The target is protein TyeA from Yersinia pestis: MAYDLSEFMGDIVALVDKRWAGIHDIEHLANAFSLPTPEIKVRFYQDLKRMFRLFPLGVFSDEEQRQNLLQMCQNAIDMAIESEEEELSELD

The starting binder is an antibody Fv: VH: QVQLVQSGAEVKKPGSSVKVSCKASGYTSSLNLYSWVRQAPGQGLEYLGIILPTLDITNYNEKFKGRVTITADKSTSTAYMELSSLRSEDTAVYYCARIEFDYSNPYELVEVWGQGTMVTVSS VL: DVVMTQSPLSLPVTLGQPASISCRSSQSLLDGDGDTNLYWFQQRPGQSPRRLIYELSNRDSGVPDRFSGSGSGTDFTLKISRVEAEDVGVYYCMQNVKDGWTFGQGTKLEIK

Computed backbone of the complex, before any changes:
């Protein structure tokens, strides 16, 4: 297993404490833990999104912030997928 | 193959408290959530509250705030629900459900239910 | 508060025929990530509830493909293409984010 989200909890709580997160905040988590491939990053961002959906609303400052985090996780997923596709096409 | 086993049935007098346990066994991840739901005889499902043990975060149904306390013991993989100031309308089967993060599974989070604990409140 | 309203509350069905259960939420359950926070549960007589459908339309592991979920942000449907004897029980829709878990009233499915 390349990661365990429970080891990221301090950083995840810090992210939830921000009023508004950008995509670079999401990507910083993956980079801080040196995730090695786009495929593992896709899985990491998907798991992060699932975790935010699991959290009770009271963890977030409001519904708008929760939606922002979910949207940014989705954006990070999409970008990581594009990176994986680009790497595979370069091998051809 | 997570299994949840709840403590046995209880008969309580009005005004007393009850504490129901829910023990998880089998493969368990460190990131999980327990939800408590009850069902009065012949009635539908009613949410009581949840706990995310890793962060000690709880959320309670407003109807039960002040009377319900949900806790967890990570070392024994056991969640607890305590309901105080019992009334006859609290007579119900109390269920725990565990939602577990399984990194090997590409599907949604795994959800498992306990067998239920009958709590009868009578004079 | 989110209110979840089911119809019908009682659904007698002939064995082998289709069944359809409606659920309506008082608020949109669509999230910013494109997923919908709508779940379906089955409770067979004398048993604990069991999740059938997660996030609108995804069948849980071991759920037969005769069960399908669909809908929009506030209007949802559970369909059983051909009802079997083991499908007897009560079916609940549920949302699991806004104000905690909120269940519909339940729909009791019975064989005529």
């Amino acid at each position: 297993m390349a990661y365990d989200l429970s080891e990221f909890m301090g950083d995840i709580v810090a992210l939830v404490d921000k009023r508004w997160a950008g995509i670079h905040d999401i990507e910083h988590l993956a980079n801080a833990f040196s995730l090695p491939t786009p495929e593992i990053k896709v899985r990491f961002y998907q798991d992060l999104k699932r975790m935010f959906r699991l959290f009770p609303l009271g963890v977030f400052s409001d519904e708008e912030q929760r939606q922002n985090l979910l949207q940014m996780c989705q954006n990070a997923i999409d970008m990581a997928i594009e990176s994986e596709e680009e790497e595979l096409s370069e091998l051809d | 193959q997570v299994q949840l086993v709840q403590s046995g049935a209880e008969v309580k007098k009005p005004g007393s408290s009850v504490k129901v346990s829910c023990k998880a066994s089998g493969y368990t991840s460190s990131l999980n959530l327990y939800s408590w739901v009850r069902q009065a005889p012949g009635q539908g499902l009613e949410y009581l509250g949840i706990i995310l043990p890793t962060l000690d975060i709880t959320n309670y149904n407003e109807k039960f705030k002040g009377r319900v306390t949900i806790t967890a013991d990570k070392s024994t993989s056991t969640a607890y629900m305590e309901l105080s100031s019992l009334r006859s309308e609290d007579t119900a089967v109390y269920y725990c459900a565990r939602i577990e993060f399984d990194y090997s599974n590409p599907y949604e989070l795994v959800e498992v239910w306990g067998q239920g604990t009958m709590v009868t409140v009578s004079s | 508060d989110v209110v979840m309203t089911q119809s019908p509350l009682s659904l007698p069905v002939t064995l082998g025929q289709p069944a359809s259960i409606s659920c309506r939420s008082s608020q949109s359950l669509l999230d910013g990530d494109g997923d919908t926070n709508l779940y379906w549960f089955q409770q067979r007589p004398g048993q604990s509830p069991r999740r059938l459908i997660y996030e609108l339309s995804n069948r849980d592991s071991g759920v037969p493909d005769r069960f399908s979920g669909s809908g929009s942000g506030t209007d949802f449907t559970l369909k059983i293409s051909r009802v079997e004897a083991e499908d007897v029980g009560v079916y609940y829709c549920m949302q699991n984010v806004k104000d905690g878990w909120t269940f519909g009233q339940g729909t009791k499915l019975e064989i005529k």

Numbering is sequential along each chain. Binder residues always carry VH or VL, and residues without a prefix belong to TyeA. All structures and binding effects here are model predictions, so experiments might show something different.

The site is mostly helical and has two chemical faces. In the starting design, VH covers a hydrophobic surface formed by L5, M9, V13, M51, L54, V59 and the loop residues F55 and P56, with CDR-H3 reaching the target's N-terminus. VL brings acidic side chains to a basic patch of K49, R53 and R66. Each variant is compared with the parent sequence, meaning the best design up to that point.

## Variant 1: VH L33V

VH L33, in CDR-H1, rests against L54. Shortening it to valine seems inconsequential for predicted binding, and the parent sequence stays. Valine still reaches L54, which suggests that either aliphatic side chain can serve this contact.

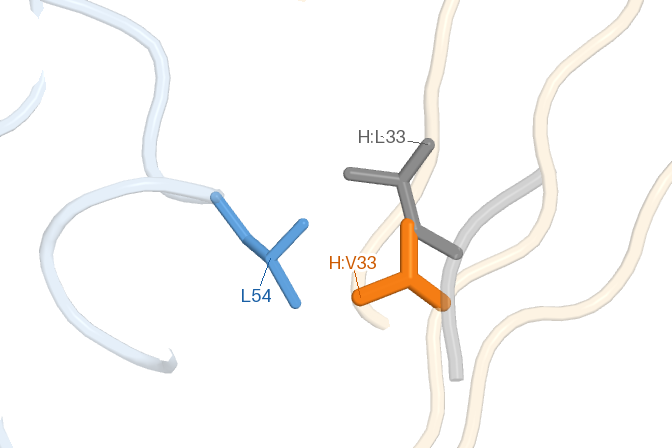
VH L33V beside L54, with the old side chain gray, the new one orange and the target blue. Here and below, any dashes link polar atoms that lie close in one sampled model; the text goes by what most predictions agree on, which may be fewer bonds.

## Variant 2: VH I57T/VL N37Y

VH I57, in CDR-H2, lies against P56 and V59, while VL N37, in CDR-L1, hydrogen-bonds to R53. With both substitutions, the complex is predicted to form more readily, and this variant becomes the parent sequence.

Threonine keeps both contacts. Tyrosine packs against R53, which now hydrogen-bonds to VL N96 but loses its salt bridge with VL D33. Either the smaller VH residue or the rearrangement around R53 could explain the gain.

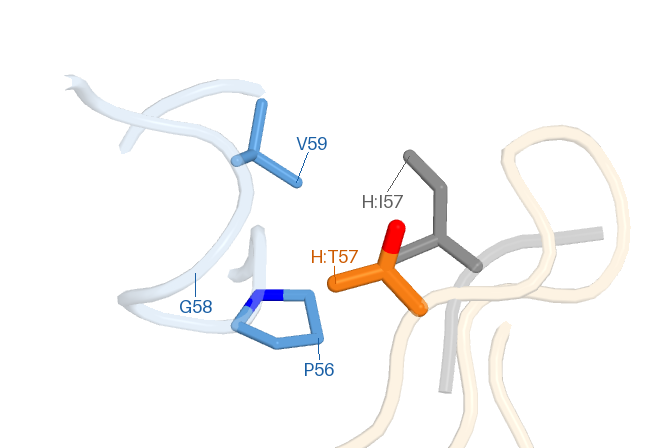
VH I57T with target residues P56, G58 and V59.

## Variant 3: VL G34S/Y37N

VL G34 has no steady target contact, and VL Y37 leans on R53. Adding serine and restoring asparagine boosts predicted binding slightly, so both are carried forward.

VL S34 hydrogen-bonds to K49, and VL N37 regains its bond to R53. Small polar groups plausibly suit this basic patch, and the tyrosine is evidently dispensable in this combination.

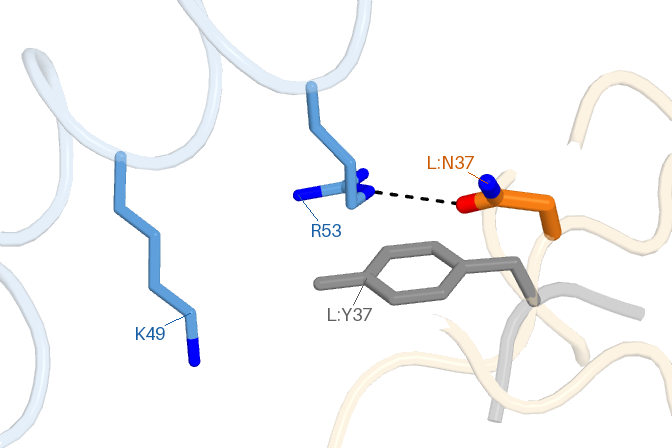
VL Y37N with target residues K49 and R53.

## Variant 4: VH T58W/VL Y39M

VH T58 only grazes P56, as VL Y39 does R53 and L54. This variant's engagement with the target is predicted to fade, and it is set aside.

Tryptophan merely brushes P56 and G58, and methionine L54, while VL D35 loses its salt bridge to K49. The pair may disturb neighboring residues without adding useful packing.

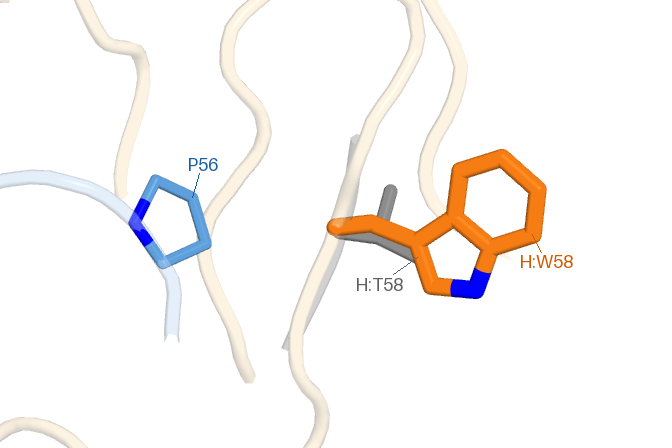
VH T58W with target residue P56.

## Variant 5: VH S30Y/VL D35Y

VH S30 hydrogen-bonds to S6, and VL D35 forms salt bridges with K49 and R53. In the model, placing two tyrosines here appears unfavorable to binding, so neither is kept.

VH Y30 lies against S6 and M9, and VL Y35 against K49 and R53. Ring packing probably fails to repay the lost polar interactions, though the cost cannot be divided between the positions.

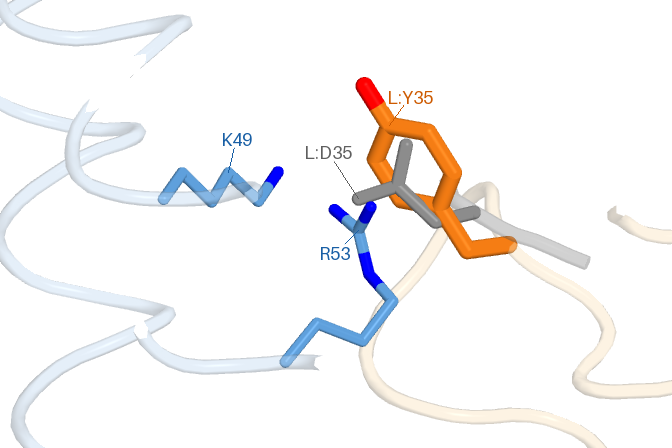
VL D35Y with target residues K49 and R53.

## Variant 6: VH L55M/VL D31M

VH L55 touches M9, V13 and V59. VL D31 pairs with R66 and hydrogen-bonds to Q67, but sits near the like-charged E63. With methionine at both positions, the complex is expected to form as readily, leaving the parent sequence unchanged.

VH M55 covers the same hydrophobic residues, whereas VL M31 only skims Q67. Relief of the E63 repulsion may offset the lost bonds.

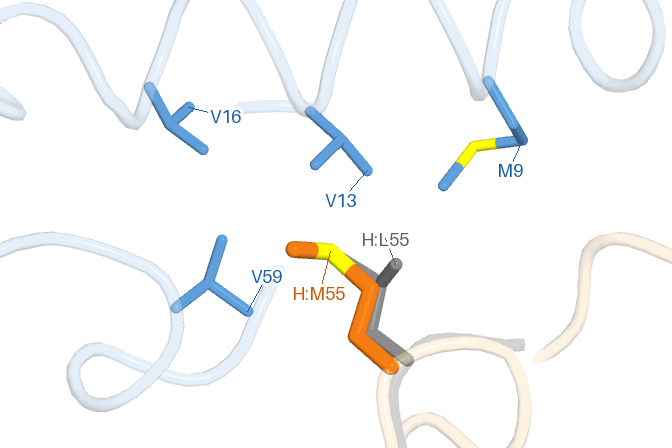
VH L55M with target residues M9, V13, V16 and V59.

## Variant 7: VH Y103H/VL D35E

VH Y103, in CDR-H3, rests on Y3, and VL D35 bridges K49 and R53. These substitutions basically leave predicted binding as it was and are not retained.

Histidine hydrogen-bonds to D4. Glutamate keeps the K49 salt bridge and still lies against R53, so preserving the negative charge may be enough there.

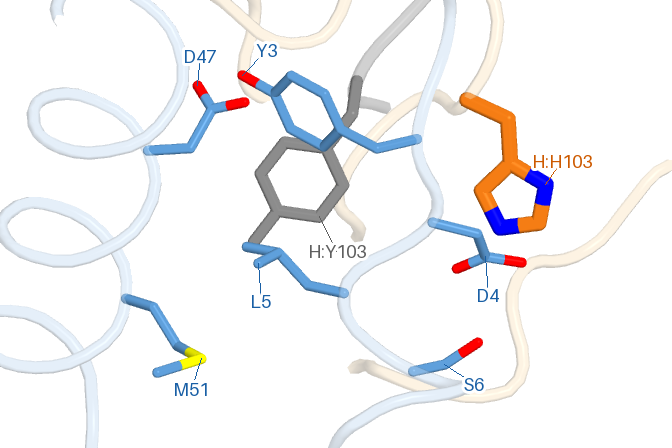
VH Y103H with target residues Y3, D4, L5, S6, D47 and M51.

## Variant 8: VL D35Q

Here VL D35, the partner of K49 and R53, alone becomes a neutral amide. Modelled engagement weakens, and the aspartate stays.

Glutamine makes only glancing contact with K49, R53 and Q74. Since the similarly sized glutamate is tolerated in variant 7, lost charge is the likely cause, which also fits the tyrosine result in variant 5.

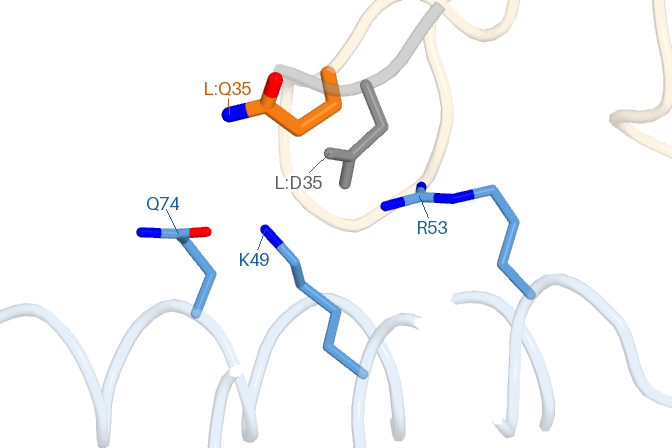
VL D35Q with target residues K49, R53 and Q74.

## Variant 9: VL D31G/S34G

VL D31 bonds with R66 and Q67, and VL S34 with K49. Removing both side chains seems to make no real difference to computed binding, so the parent sequence stands.

VL G31 scarcely reaches Q67, VL G34 has no steady partner, and VL N37 loses its bond to R53. These polar contacts may bring little net benefit, as is common where water competes for them.

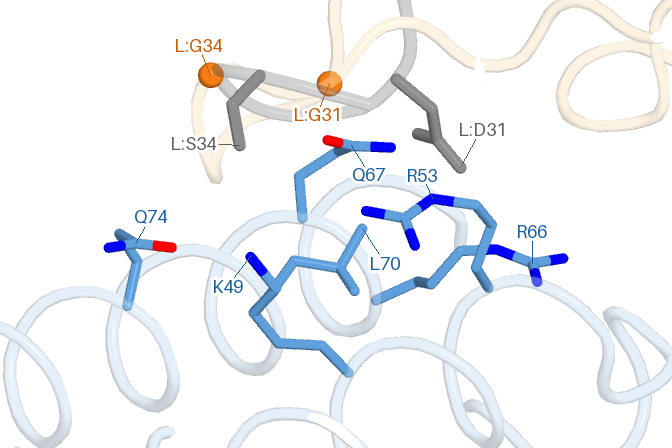
VL D31G/S34G with target residues including K49, R53, R66 and Q67.

## Variant 10: VL D31G

This substitution removes the side chain that meets R66 and Q67 while leaving VL S34 in place. The complex is predicted to form as readily as before, and the glycine is not adopted.

Only a faint Q67 contact remains, consistent with the aspartate's attraction to R66 being balanced by repulsion from E63. Comparison with variant 9 suggests that VL S34 also adds little, at least alongside VL G31.

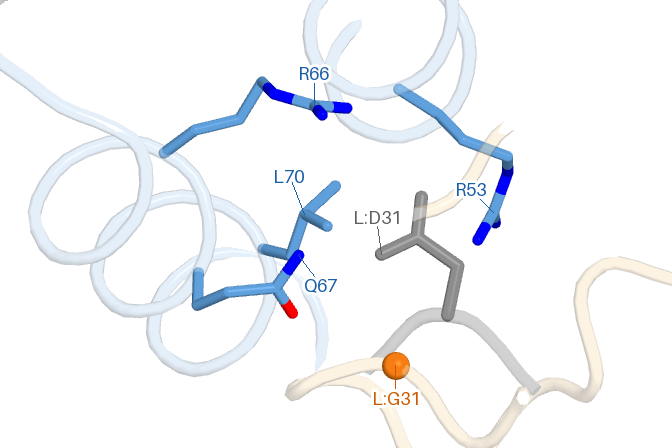
VL D31G with target residues R53, R66, Q67 and L70.

## Variant 11: VH Y103M

VH Y103, which contacts Y3, trades its ring for a flexible nonpolar chain. This leaves computed binding essentially where it was, and the parent sequence holds.

Methionine lies along Y3, D4 and L5. Like histidine, it stays by the N-terminal segment, apparently exchanging one modest contact for another.

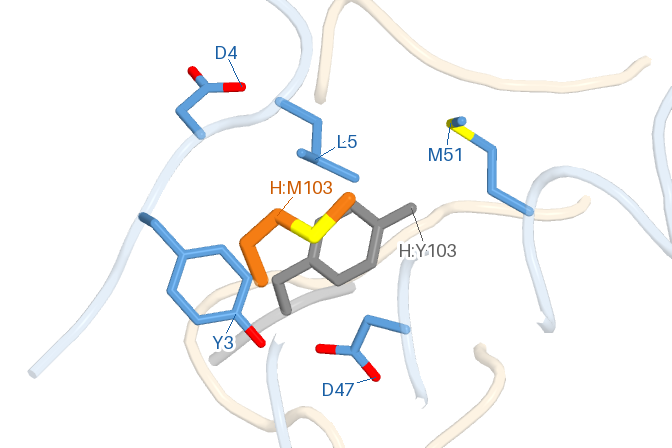
VH Y103M with target residues Y3, D4, L5, D47 and M51.

## Variant 12: VL D31R/K98Q

VL D31 engages R66 and Q67 near E63, while VL K98, in CDR-L3, brushes L57. This variant's engagement is expected to fade, so it is dropped.

Arginine forms a salt bridge with E63 in place of the old bonds, and glutamine makes no steady contact. A bulky cation may sit poorly near R53 and R66, but VL K98Q could also be responsible.

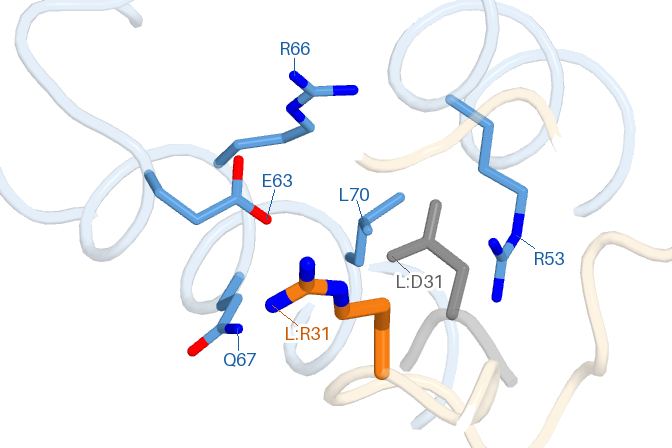
VL D31R with target residues R53, E63, R66, Q67 and L70.

## Variant 13: VH L31I/VL D31Q

VH L31, in CDR-H1, sits among S6, M9, M51 and F55, and VL D31 bonds with R66 and Q67. The pair appears inconsequential for predicted binding and is not carried forward.

Isoleucine exchanges M51 for L5, and glutamine hydrogen-bonds to R53 as VL N37 lets go of it. The contacts seem to be redistributed without net gain.

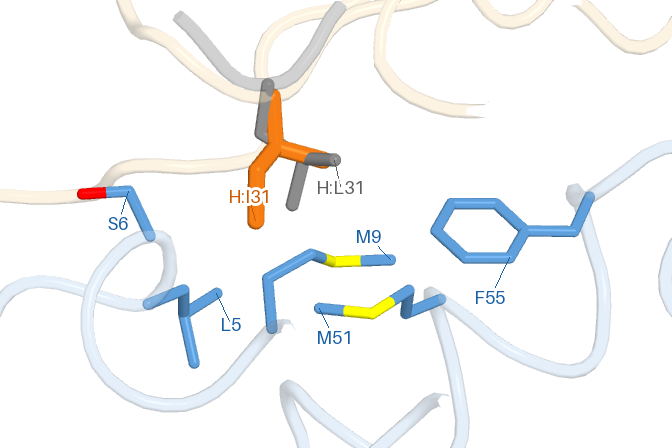
VH L31I with target residues L5, S6, M9, M51 and F55.

## Variant 14: VH S30T/Y107D

VH S30 hydrogen-bonds to S6, and VH Y107, in CDR-H3, leans on R50. If the binder takes both substitutions, its modelled complex forms about as readily, so the parent sequence remains.

Threonine's hydroxyl preserves the S6 bond. Aspartate hovers near R43, Q46, D47 and R50 without forming a salt bridge, suggesting that neither ring nor charge matters much here.

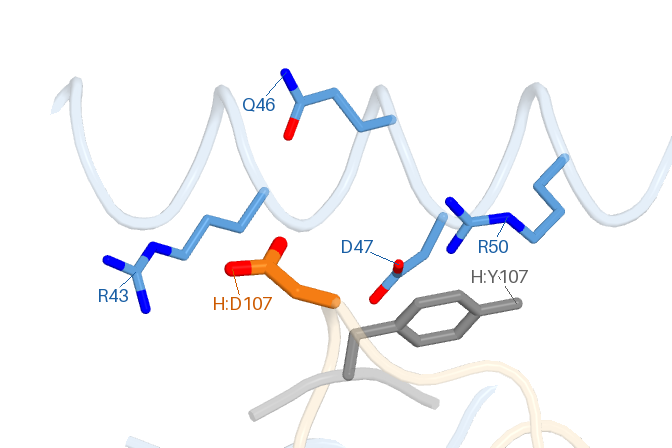
VH Y107D with target residues R43, Q46, D47 and R50.

## Variant 15: VH T57I/VL T36R

VH T57 touches G58 and V59, while VL T36 has no steady target contact. Together the substitutions reduce predicted binding, and both threonines stay.

Isoleucine adds contact with P56 and arginine finds no partner, so the local contacts do not explain the loss. A preference for VH T57 would agree with variant 2, but extra positive charge in a loop facing the basic patch is also a plausible cause.

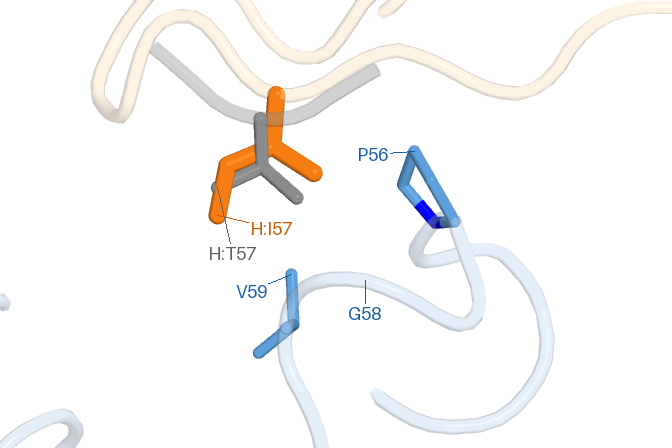
VH T57I with target residues P56, G58 and V59.

## Variant 16: VH T54F

VH T54, in CDR-H2, rests on M9. With phenylalanine there, predicted engagement remains steady, and the parent sequence is unchanged.

The ring reaches M9, I12 and V13, but the binder shifts on the target, separating VH L55 from M9 and breaking the bond from VH S30 to S6. The gains and losses probably cancel.

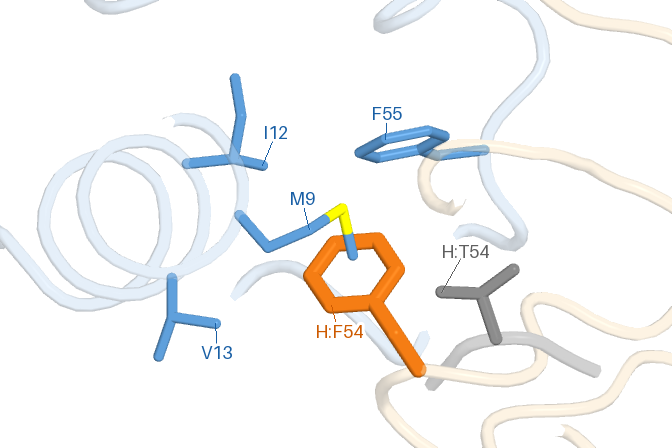
VH T54F with target residues M9, I12, V13 and F55.

## Variant 17: VH L52M

VH L52, in CDR-H2, sits against F55 and P56. Methionine in its place seems unfavorable to modelled binding, so leucine is retained.

Methionine touches the same residues, but VH L31 loses F55 and VH L55 loses M9. Branched leucine may support the surrounding hydrophobic cluster better than a flexible, linear chain.

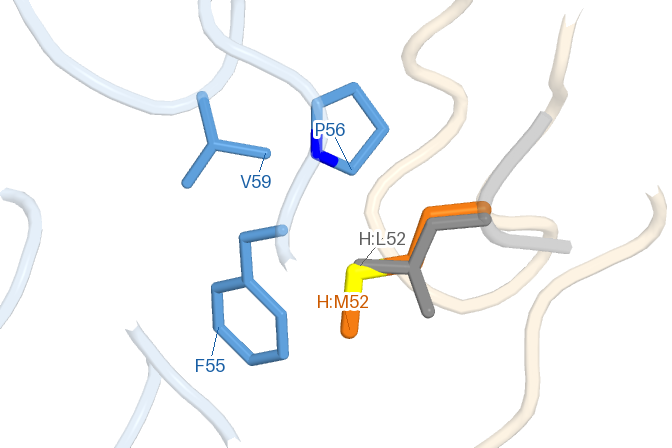
VH L52M with target residues F55, P56 and V59.

## Variant 18: VH Y103F

VH Y103, resting on Y3, loses only its hydroxyl. The complex is predicted to form more readily, and this variant becomes the parent sequence.

The ring now occupies a largely hydrophobic pocket lined by F8, F33, F44, D47, L48 and M51, although some CDR-H1 and CDR-H2 contacts lapse. Burying tyrosine's hydroxyl there would probably be costly. Histidine and methionine both stay near the N-terminus, suggesting that entry takes a side chain that is both aromatic and nonpolar.

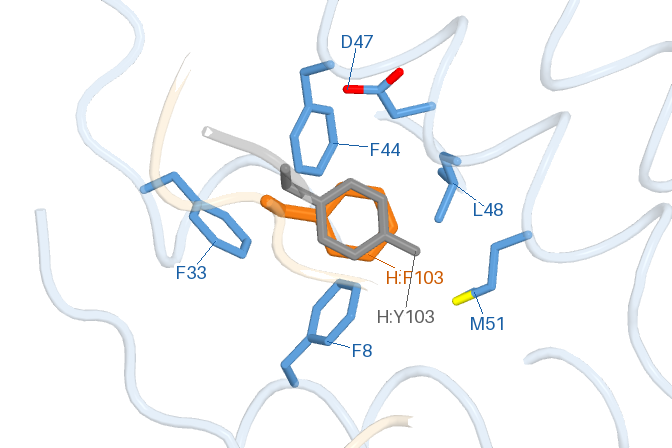
VH Y103F, with the old binder laid onto the new pose, among target residues F8, F33, F44, D47, L48 and M51.

## Variant 19: VH S104E/Y107G

VH S104 touches M1 and Y3 and hydrogen-bonds to the M1 backbone, while VH Y107 now only grazes D47 and R50. The substitutions basically leave predicted binding as it was and are not kept.

Glutamate bonds to the Y3 backbone instead, and the glycine backbone bonds to D47. This part of CDR-H3 appears able to adapt to quite different side chains.

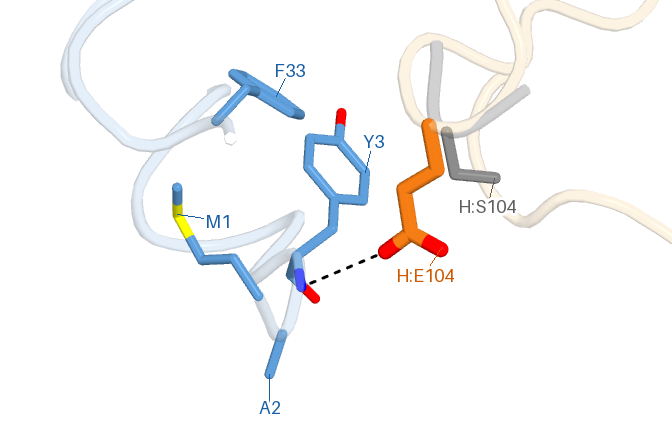
VH S104E with target residues M1, A2, Y3 and F33.

## The resulting design

The best design overall is variant 18: VH: QVQLVQSGAEVKKPGSSVKVSCKASGYTSSLNLYSWVRQAPGQGLEYLGIILPTLDTTNYNEKFKGRVTITADKSTSTAYMELSSLRSEDTAVYYCARIEFDFSNPYELVEVWGQGTMVTVSS VL: DVVMTQSPLSLPVTLGQPASISCRSSQSLLDGDSDTNLYWFQQRPGQSPRRLIYELSNRDSGVPDRFSGSGSGTDFTLKISRVEAEDVGVYYCMQNVKDGWTFGQGTKLEIK

It differs from the start by VH I57T/Y103F and VL G34S. Its predicted binding is far better than the starting design's, and its interface is modelled with confidence.

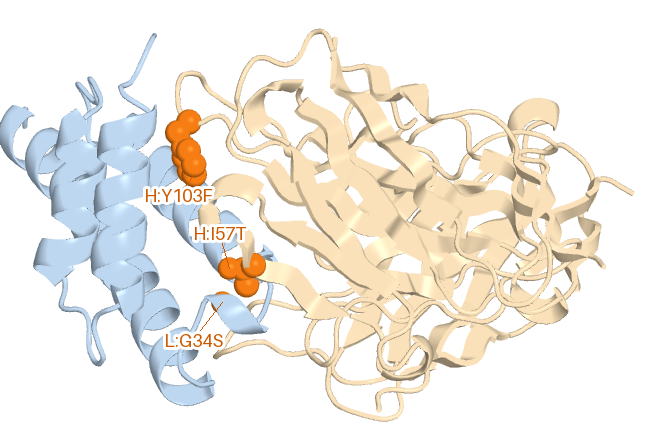
The whole final complex, with TyeA pale blue, the binder pale orange and the side chains that differ from the start as orange spheres.

## What TyeA wants from a binder

On the hydrophobic face, the predictions favor phenylalanine at VH 103, seated among F8, F33, F44, L48 and M51, over tyrosine, histidine or methionine. They also favor leucine over methionine at VH 52, against F55 and P56. VH L31, VH L33, VH I50, VH L55, VH F101 and VH L109 complete the nonpolar cover, with conservative substitutions tolerated at VH 31, 33 and 55. Threonine is the safer choice at VH 57, though the evidence comes only from paired substitutions.

On the basic face, the predictions favor an acid at VL 35 to meet K49 and R53. VL E55 adds salt bridges to R50 and R53, although no variant tests it, and VL N37 hydrogen-bonds to R53. The case for VL S34 is weak, while VL 31, VH 104 and VH 107 accept varied side chains.

The clearest things to avoid are neutralizing VL 35 and putting methionine at VH 52. Arginine at VL 31 or VL 36, large aromatics at VH 30 or VH 58, and methionine at VL 39 also deserve caution, since each appears in a pair with weaker predicted binding.